Interviewer: A single tyrosine stands out on this site, the only aromatic side chain in a patch made mostly of small, polar and aliphatic residues. The target is the ribosomal processing cysteine protease Prp from the Terrabacteria group, and the binder is a 68-residue minibinder. Here are the two chains.

Target sequence: MIKVRVTKENDLVLGVKLLGHAMYANRGKDIVCSAASSIVTTTINGILSLNEEGLSYEVTKDGLTISNISSDLTIQKLINNMISLLKELEESYPANVEVK

Starting binder sequence: MSFEEIFESFAKTFDPDDKEVVEIAEEAAKSGDPEEFEKIIKKHKERGLDPALTPPFRALLATFRALS

Predicted complex (target, then binder):
Amino acid sequence: MIKVRVTKENDLVLGVKLLGHAMYANRGKDIVCSAASSIVTTTINGILSLNEEGLSYEVTKDGLTISNISSDLTIQKLINNMISLLKELEESYPANVEVK
Amino acid sequence: MSFEEIFESFAKTFDPDDKEVVEIAEEAAKSGDPEEFEKIIKKHKERGLDPALTPPFRALLATFRALS
Repeated sequence: MIKVRVTKENDLVLGVKLLGHAMYANRGKDIVCSAASSIVTTTINGILSLNEEGLSYEVTKDGLTISNISSDLTIQKLINNMISLLKELEESYPANVEVK
Repeated sequence: MSFEEIFESFAKTFDPDDKEVVEIAEEAAKSGDPEEFEKIIKKHKERGLDPALTPPFRALLATFRALS
């Protein structure tokens, strides 16, 4: 199961934490895991391509932490889109994805 | 990072033997146009694309639009 935890303040996303062994361990064998990973990595890469300081991320043994997210409207729109897509994945696969 | 590099990273998250994902992603990436990209995704969804793939392709589309 992939667990997504969102930290917000005043309509701004401050951080996103993704927990779950499957983020990097089950590449290609679990389509739902691959879908969640692709949503996150594509969004991170897109934001950093727009602004190299647009966010920070850290790969840990427990998963992935996204922090220092810019308040820029385009970046916030992209990070909120990422969260929405992860919620859509949760709706279809509640045993595999949880977004809080 | 170019959109092409982002696409390659996207494709690497999936099984390289999953022809459906790779073929759809390649077709969409070669379009170079967000509207054509969206049409390609819709076409394959109507043909029974795994529902797990719709959100990833939408993430790729949103990124493409932002970089365009």

Designer: That tyrosine is the target's Y93. In the starting model, the binder's D50 and A52 meet it at one edge of the site. The binder's F14, in the loop after helix 1, lies against the target's I31, S34, A35 and S38, while its helix 4 runs past I39, T42, L78 and L85. Nobody has measured binding here: the structures and the effects of every swap alike are output from a structure prediction model.

Interviewer: The first step makes three swaps in helix 4: A59V, L60F and T63S. How does it fare?

Designer: It is predicted to bind far worse, so the starting design stays in place. Before, A59 rests on the target's I39, L60 covers T42, and T63 sits loosely by T42, T43 and G46. Afterwards the model finds no dependable placement, so there are no new contacts to read. Extra bulk at 59 and 60 may crowd the helix, but the swaps aren't separated.

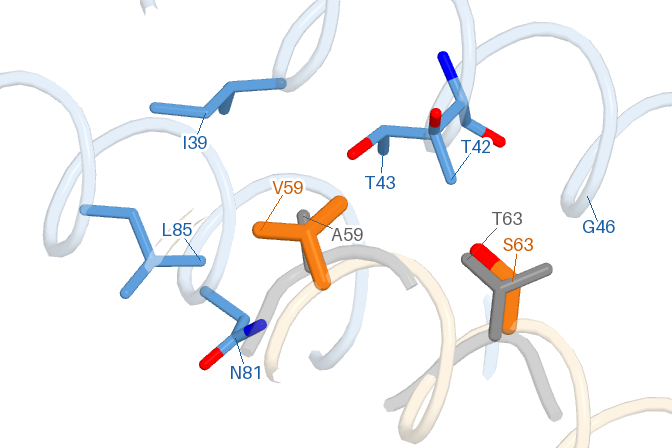
A59V and T63S overlaid on the earlier pose near the target's I39, T42 and L85, with old side chains gray, new ones orange and target residues blue. Here and below, any dashes link polar atoms that lie close in one sampled model; the description keeps to bonds found in a majority of the models.

Interviewer: Now F14E, L53Y and A66L together, again on the starting design?

Designer: Strongly disfavored by the calculation; nothing is carried forward. F14 fills the patch around I31 and A35, L53 touches I31, and A66 meets L78 at the other end of helix 4. The variant's binding mode is unresolved. A negative charge in place of F14's aromatic ring probably suits the apolar part of that patch poorly, though the other two swaps may contribute.

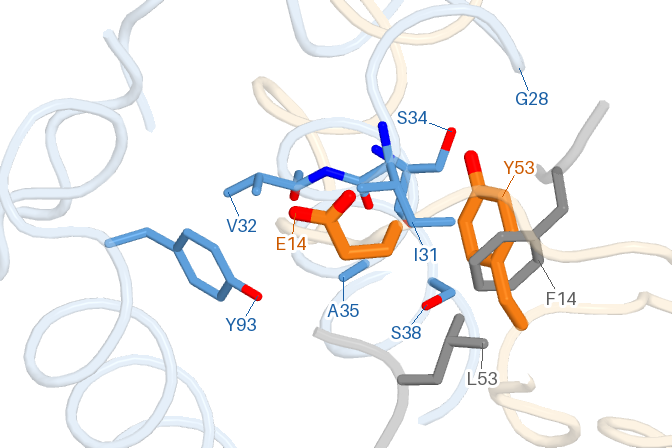
F14E and L53Y overlaid on the earlier pose, beside the target's I31, A35, S38 and Y93.

Interviewer: The next step has one swap, F14R. What happens?

Designer: Predicted binding is far weaker, and the best design so far is unchanged. This time the loss belongs to position 14 alone. The phenylalanine was packed against I31, S34, A35 and S38; with arginine, no reliable pose emerges. The likely reason is a charged side chain replacing an aromatic one beside I31 and A35.

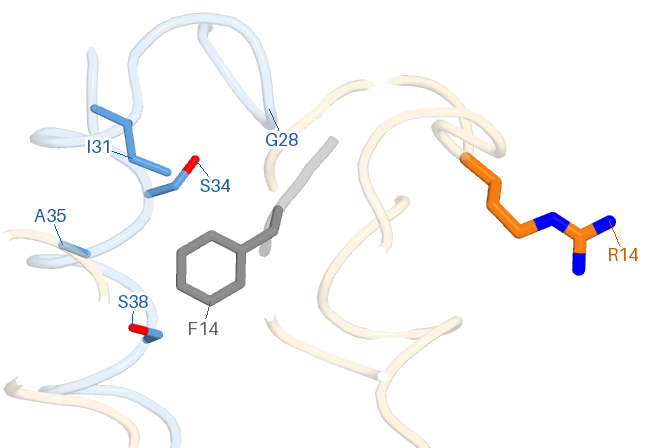
F14R overlaid on the earlier pose, facing the target's I31, S34, A35 and S38.

Interviewer: And A66G, near the end of helix 4?

Designer: The prediction falls sharply, so A66 stays. Its small methyl group rests on the target's L78. Glycine has no side chain to offer there, which may be part of the cause, but the model gives no trustworthy variant pose to check that against.

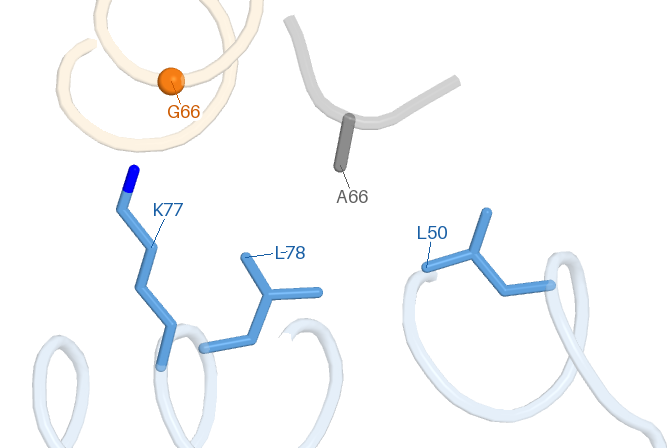
A66G overlaid on the earlier pose, near the target's L50, K77 and L78.

Interviewer: What about I6N with A59T, one swap in helix 1 and one in helix 4?

Designer: The pair is predicted to bind much worse and is dropped. I6 lies on the target's T42 and N45, and A59 on I39. Both swaps add polarity where the binder had apolar side chains, a plausible reason for the loss. The variant's contacts can't be trusted, and neither swap can be blamed separately.

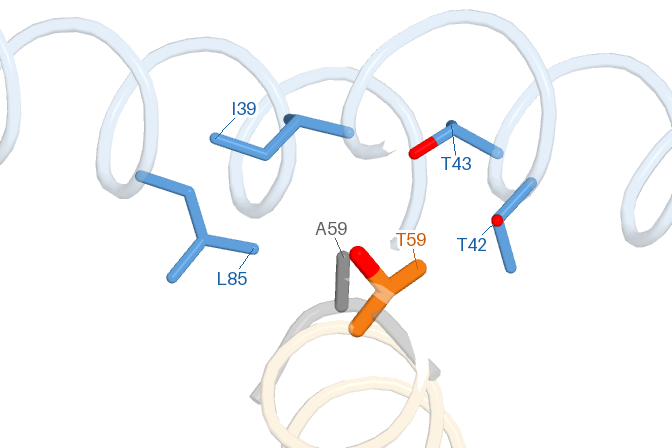
A59T near the target's I39, T42, T43 and L85.

Interviewer: Then F14M comes with L60A. Does an uncharged side chain at 14 change the picture?

Designer: No, the calculation heavily disfavors this pair too, and the best design so far still stands. Methionine is apolar but lacks the ring that covers I31, S34, A35 and S38, and alanine is much shorter than the leucine over T42. Lost coverage is a fair inference, but the new arrangement is too uncertain to show it.

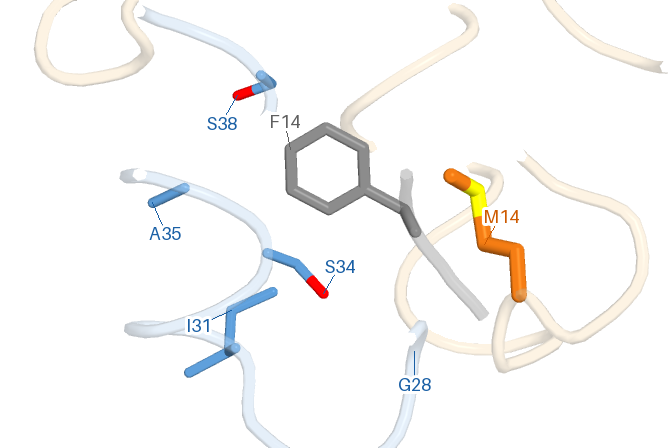
F14M overlaid on the earlier pose, by the target's I31, S34, A35 and S38.

Interviewer: The next step is P55L, a single swap in helix 4.

Designer: This one is predicted to bind better and becomes the best design so far. P55 touched the target's I39 and L85; L55 instead lies against E88 and L89. Elsewhere, F14 gives up S34 and S38 and L53 leaves I31, while F10 gains T42 and P51 gains S92. The longer apolar side chain probably pays by meeting L89.

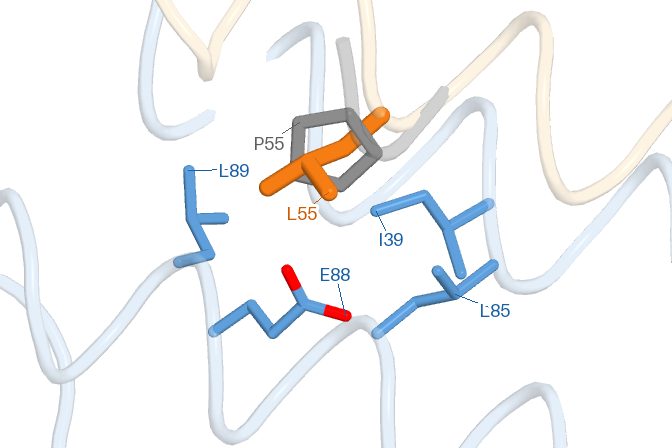
P55L beside the target's I39, L85, E88 and L89.

Interviewer: With L55 kept, A25L and R58L are added. What do they do?

Designer: Predicted binding is stronger again, and both swaps are carried forward. A25, in helix 2, has no steady contact with the target before or after. In helix 4, R58 packed on L85 and paired its positive charge with E88; L58 keeps L85 and gives up the charge pair. An apolar match to L85 may be enough there, but A25L isn't tested apart from it.

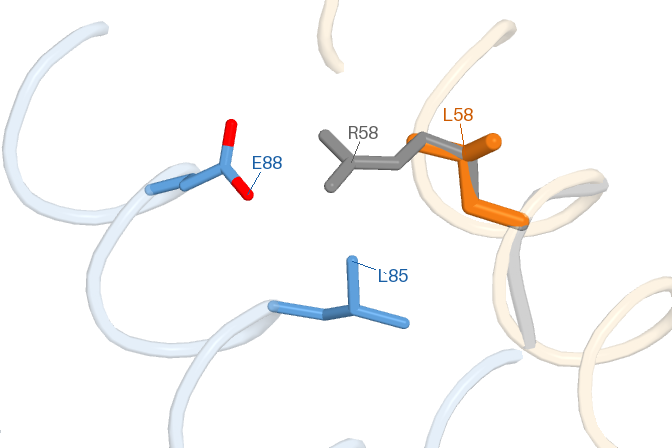
R58L beside the target's L85 and E88.

Interviewer: On that design, M1V and T63Y. Which way does this go?

Designer: Neither way: the prediction is about level, so the swaps aren't kept. V1 loses the packing on N45 but keeps its backbone hydrogen bond to S49. Y63 lies on G46, S49 and L50 and hydrogen-bonds to S49, where T63 had only grazed the site. Meanwhile I6 leaves N45, A66 leaves L78 and L67 leaves S49, so gains and losses may cancel.

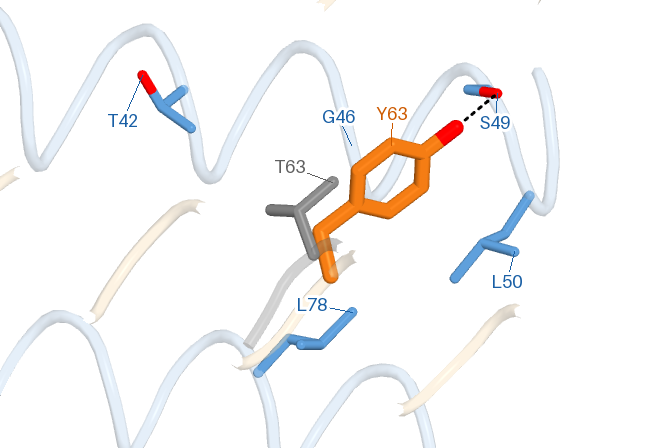
T63Y among the target's T42, G46, S49, L50 and L78.

Interviewer: F10H and A52L come next, one in helix 1 and one at the start of helix 4.

Designer: They are predicted to bind far worse, so the best design so far holds. On paper the contacts look richer: H10 swaps packing on T42 for a hydrogen bond to it, and L52 spreads from I31 to V32, A35 and Y93. The contacts don't explain the drop, and more touching clearly doesn't guarantee a better prediction.

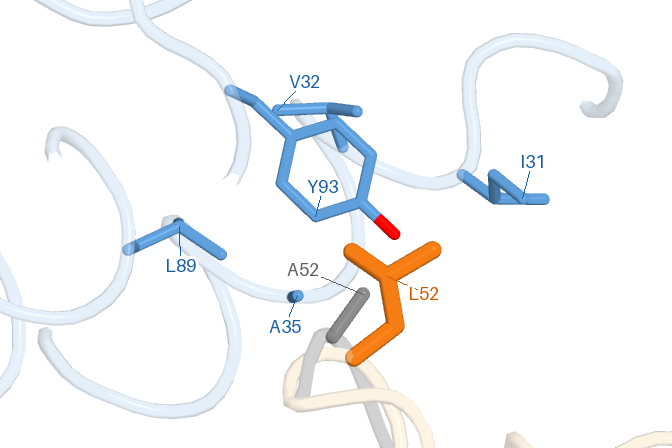
A52L against the target's I31, V32, A35 and Y93.

Interviewer: D18Y is a lone swap in a loop. Does it matter?

Designer: A great deal, by this calculation: predicted binding is far weaker, and D18 stays. Yet neither D18 nor Y18 has a steady contact with the target. The one change at the interface is that T13 loses its hydrogen bond to S38, which seems too little to account for the result. The cause is left open.

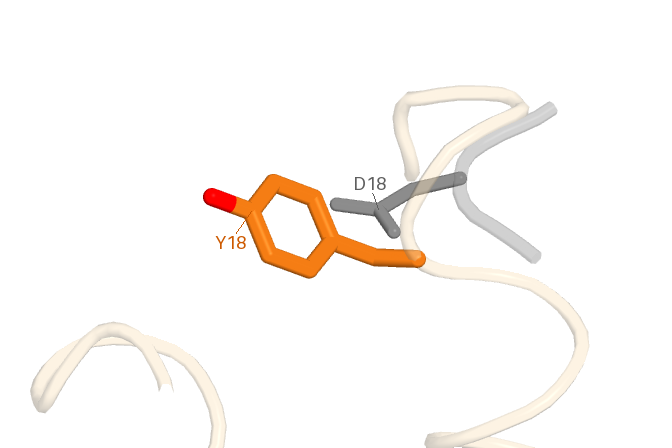
D18Y, with the old binder laid onto the new pose and no target residue close enough to be drawn.

Interviewer: Now M1Q, T13I and K42E in one step.

Designer: The trio is strongly disfavored and goes no further. M1 packs on N45 and makes a backbone hydrogen bond to S49; T13, in helix 1, packs on S38 and hydrogen-bonds to it; K42, in helix 3, has no steady contact. Isoleucine can't replace threonine's side-chain hydrogen bond, which may hurt, but no clear variant pose survives and the swaps can't be told apart.

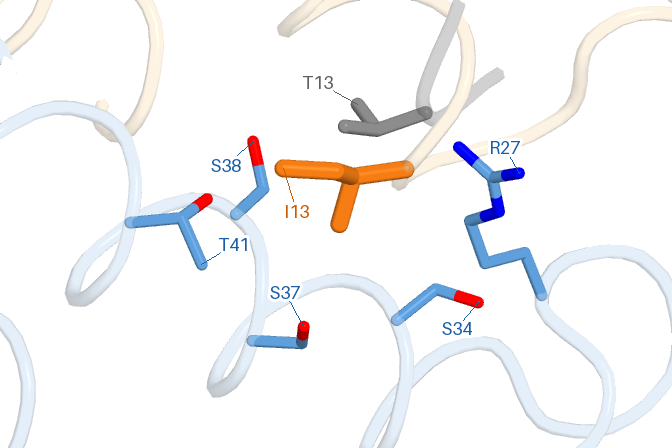
T13I overlaid on the earlier pose, near the target's R27, S34, S37, S38 and T41.

Interviewer: The next step puts P51K, P56A and F57L into helix 4.

Designer: The set is predicted to bind better, and all three swaps join the best design so far. K51 only skims E88, S92 and Y93, where P51 had packed on S92. A56 keeps A35 but leaves S38 and I39, and residue 57 has no steady contact either way. F14 regains I31, and T13 trades its bond to S38 for a backbone one to S34. These shifts don't show which swap helps.

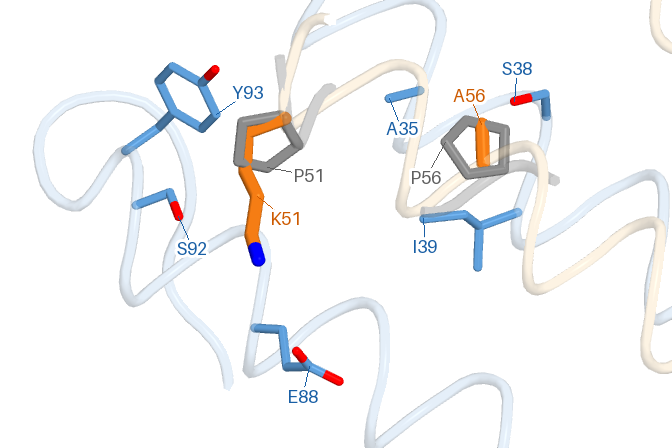
P56A and P51K near the target's A35, S38, I39, E88, S92 and Y93.

Interviewer: What follows from M1L, A56F and A62H?

Designer: A large predicted loss, so none is retained. M1 was on N45 and S49, A56 on A35, and A62 loosely beside L78 and N81. The large ring at 56 could be too bulky beside A35, but the model no longer places the binder reliably, and three swaps share the result.

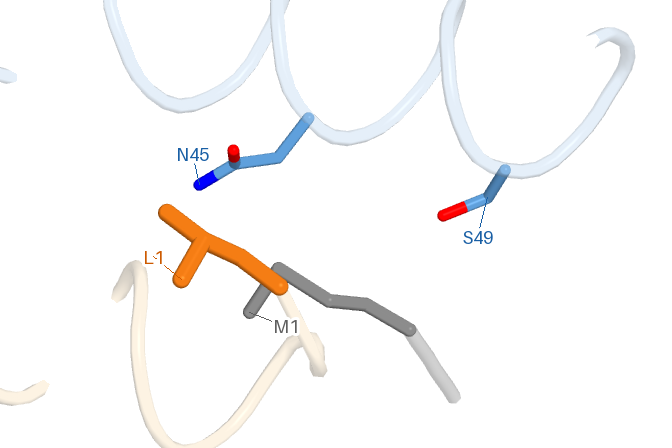
M1L overlaid on the earlier pose, near the target's N45 and S49.

Interviewer: F14L, L55A and L58R revisit three positions already discussed.

Designer: Together they are predicted to bind worse, plainly rather than drastically, and the best design so far remains. L14 keeps S34 and S38 but loses I31 and A35. A55 merely brushes I39, L85 and L89, where L55 packed on E88 and L89. R58 still lies on L85, without its former charge pair with E88. Smaller side chains at 14 and 55 probably cover less, though the shares are unknown.

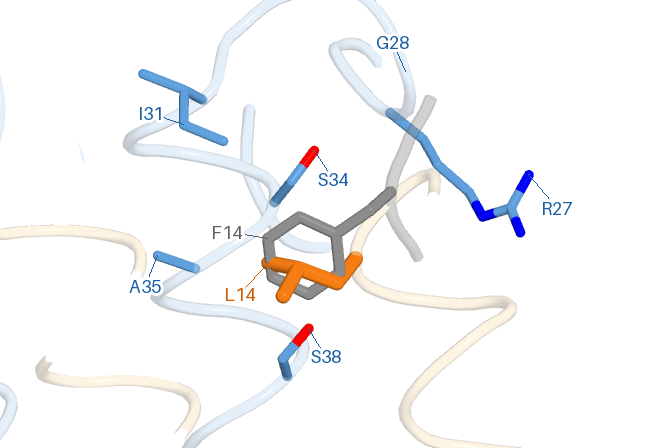
F14L near the target's I31, S34, A35 and S38.

Interviewer: Then K51F alone, close to that tyrosine?

Designer: No real change is predicted, so K51 stays. F51 packs on S92, whereas K51 only skims E88, S92 and Y93. The positive charge therefore seems unnecessary here, and a ring offers no clear gain.

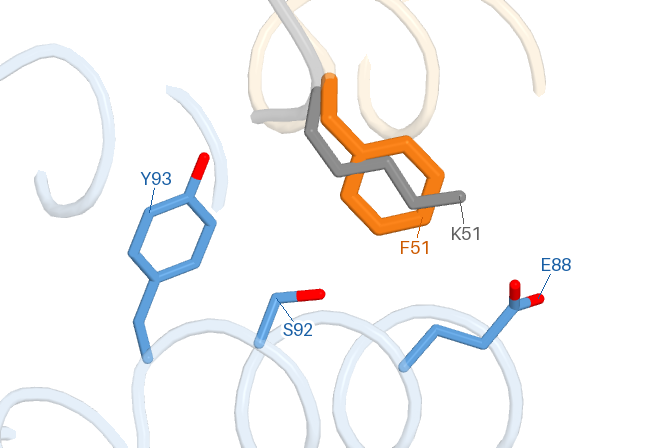
K51F near the target's E88, S92 and Y93.

Interviewer: I6L keeps the side chain apolar and about the same size. Is it tolerated?

Designer: Not by this calculation, which predicts far weaker binding; I6 is kept. I6 packs on N45, while L6 turns to T42. S9 gains a hydrogen bond to N45, and A52 loses V32. The different branching may fit less well, but these modest contact changes don't fully explain so large a drop.

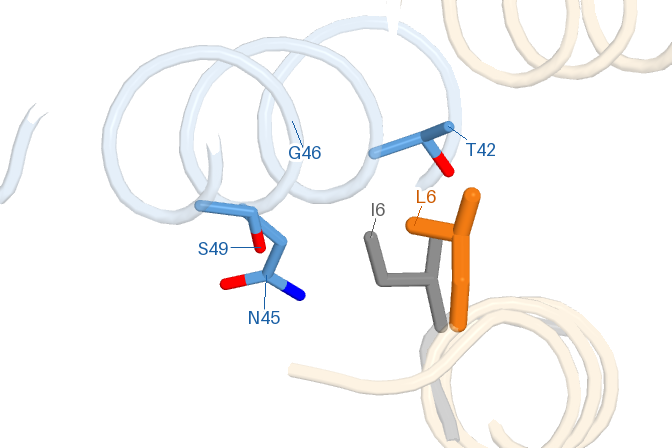
I6L near the target's T42, N45, G46 and S49.

Interviewer: And F10L, K51S and L60A?

Designer: The combination is predicted to bind far worse and isn't adopted. L10 and A60 only graze S38 and T42, which F10 and L60 had covered, and S51 stays loosely near S92 and Y93. I6 also leaves N45. Less apolar bulk at 10 and 60 is a reasonable explanation, without dividing the blame.

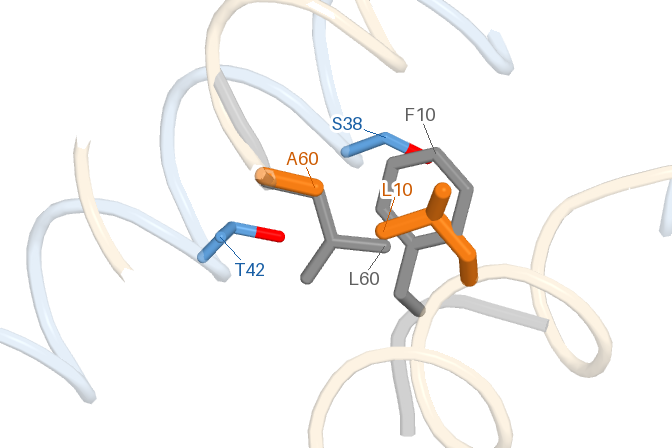
F10L and L60A near the target's S38 and T42.

Interviewer: So which design ends up as the overall best?

Designer: The one carrying A25L, P51K, P55L, P56A, F57L and R58L. It is predicted to bind far better than the start.

Final binder sequence: MSFEEIFESFAKTFDPDDKEVVEILEEAAKSGDPEEFEKIIKKHKERGLDKALTLALLALLATFRALS

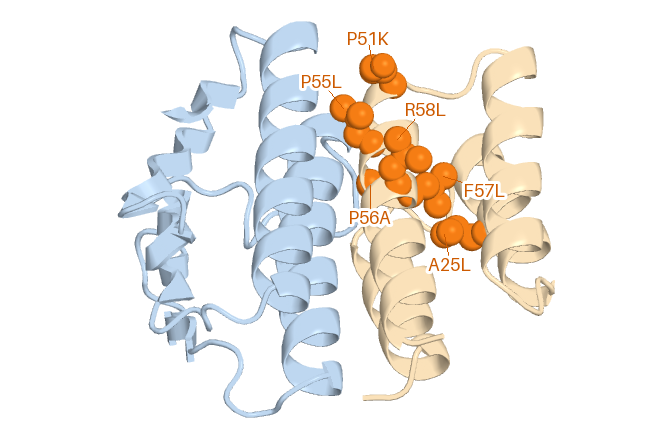
The whole final complex, target pale blue and binder pale orange, with side chains that differ from the start as orange spheres.

Interviewer: What does this target want from a binder?

Designer: The predictions favor an aromatic F14 over I31, S34, A35 and S38. Arginine fails there by itself, while glutamate, methionine and leucine were tried only in company. Along helix 4, they favor leucine over proline at 55, to meet E88 and L89, and an apolar L58 on L85, though R58L came with A25L.

Small side chains look best at 56, 59 and 66, facing A35, I39 and L78. The limit is clearest at 66, where even glycine is costly; the evidence against bulk at these positions comes from combined swaps. Keep I6, since even leucine is disfavored, and keep F10 and L60 near S38 and T42, with the caution that their replacements were never tested alone.

Positions 51 and 63 look more forgiving: lysine and phenylalanine score alike at 51, and tyrosine at 63 is tolerated alongside M1V. Avoid putting charge at 14, trimming the apolar side chains that cover the site, or assuming that a residue away from the target is free to change. D18 is the warning there.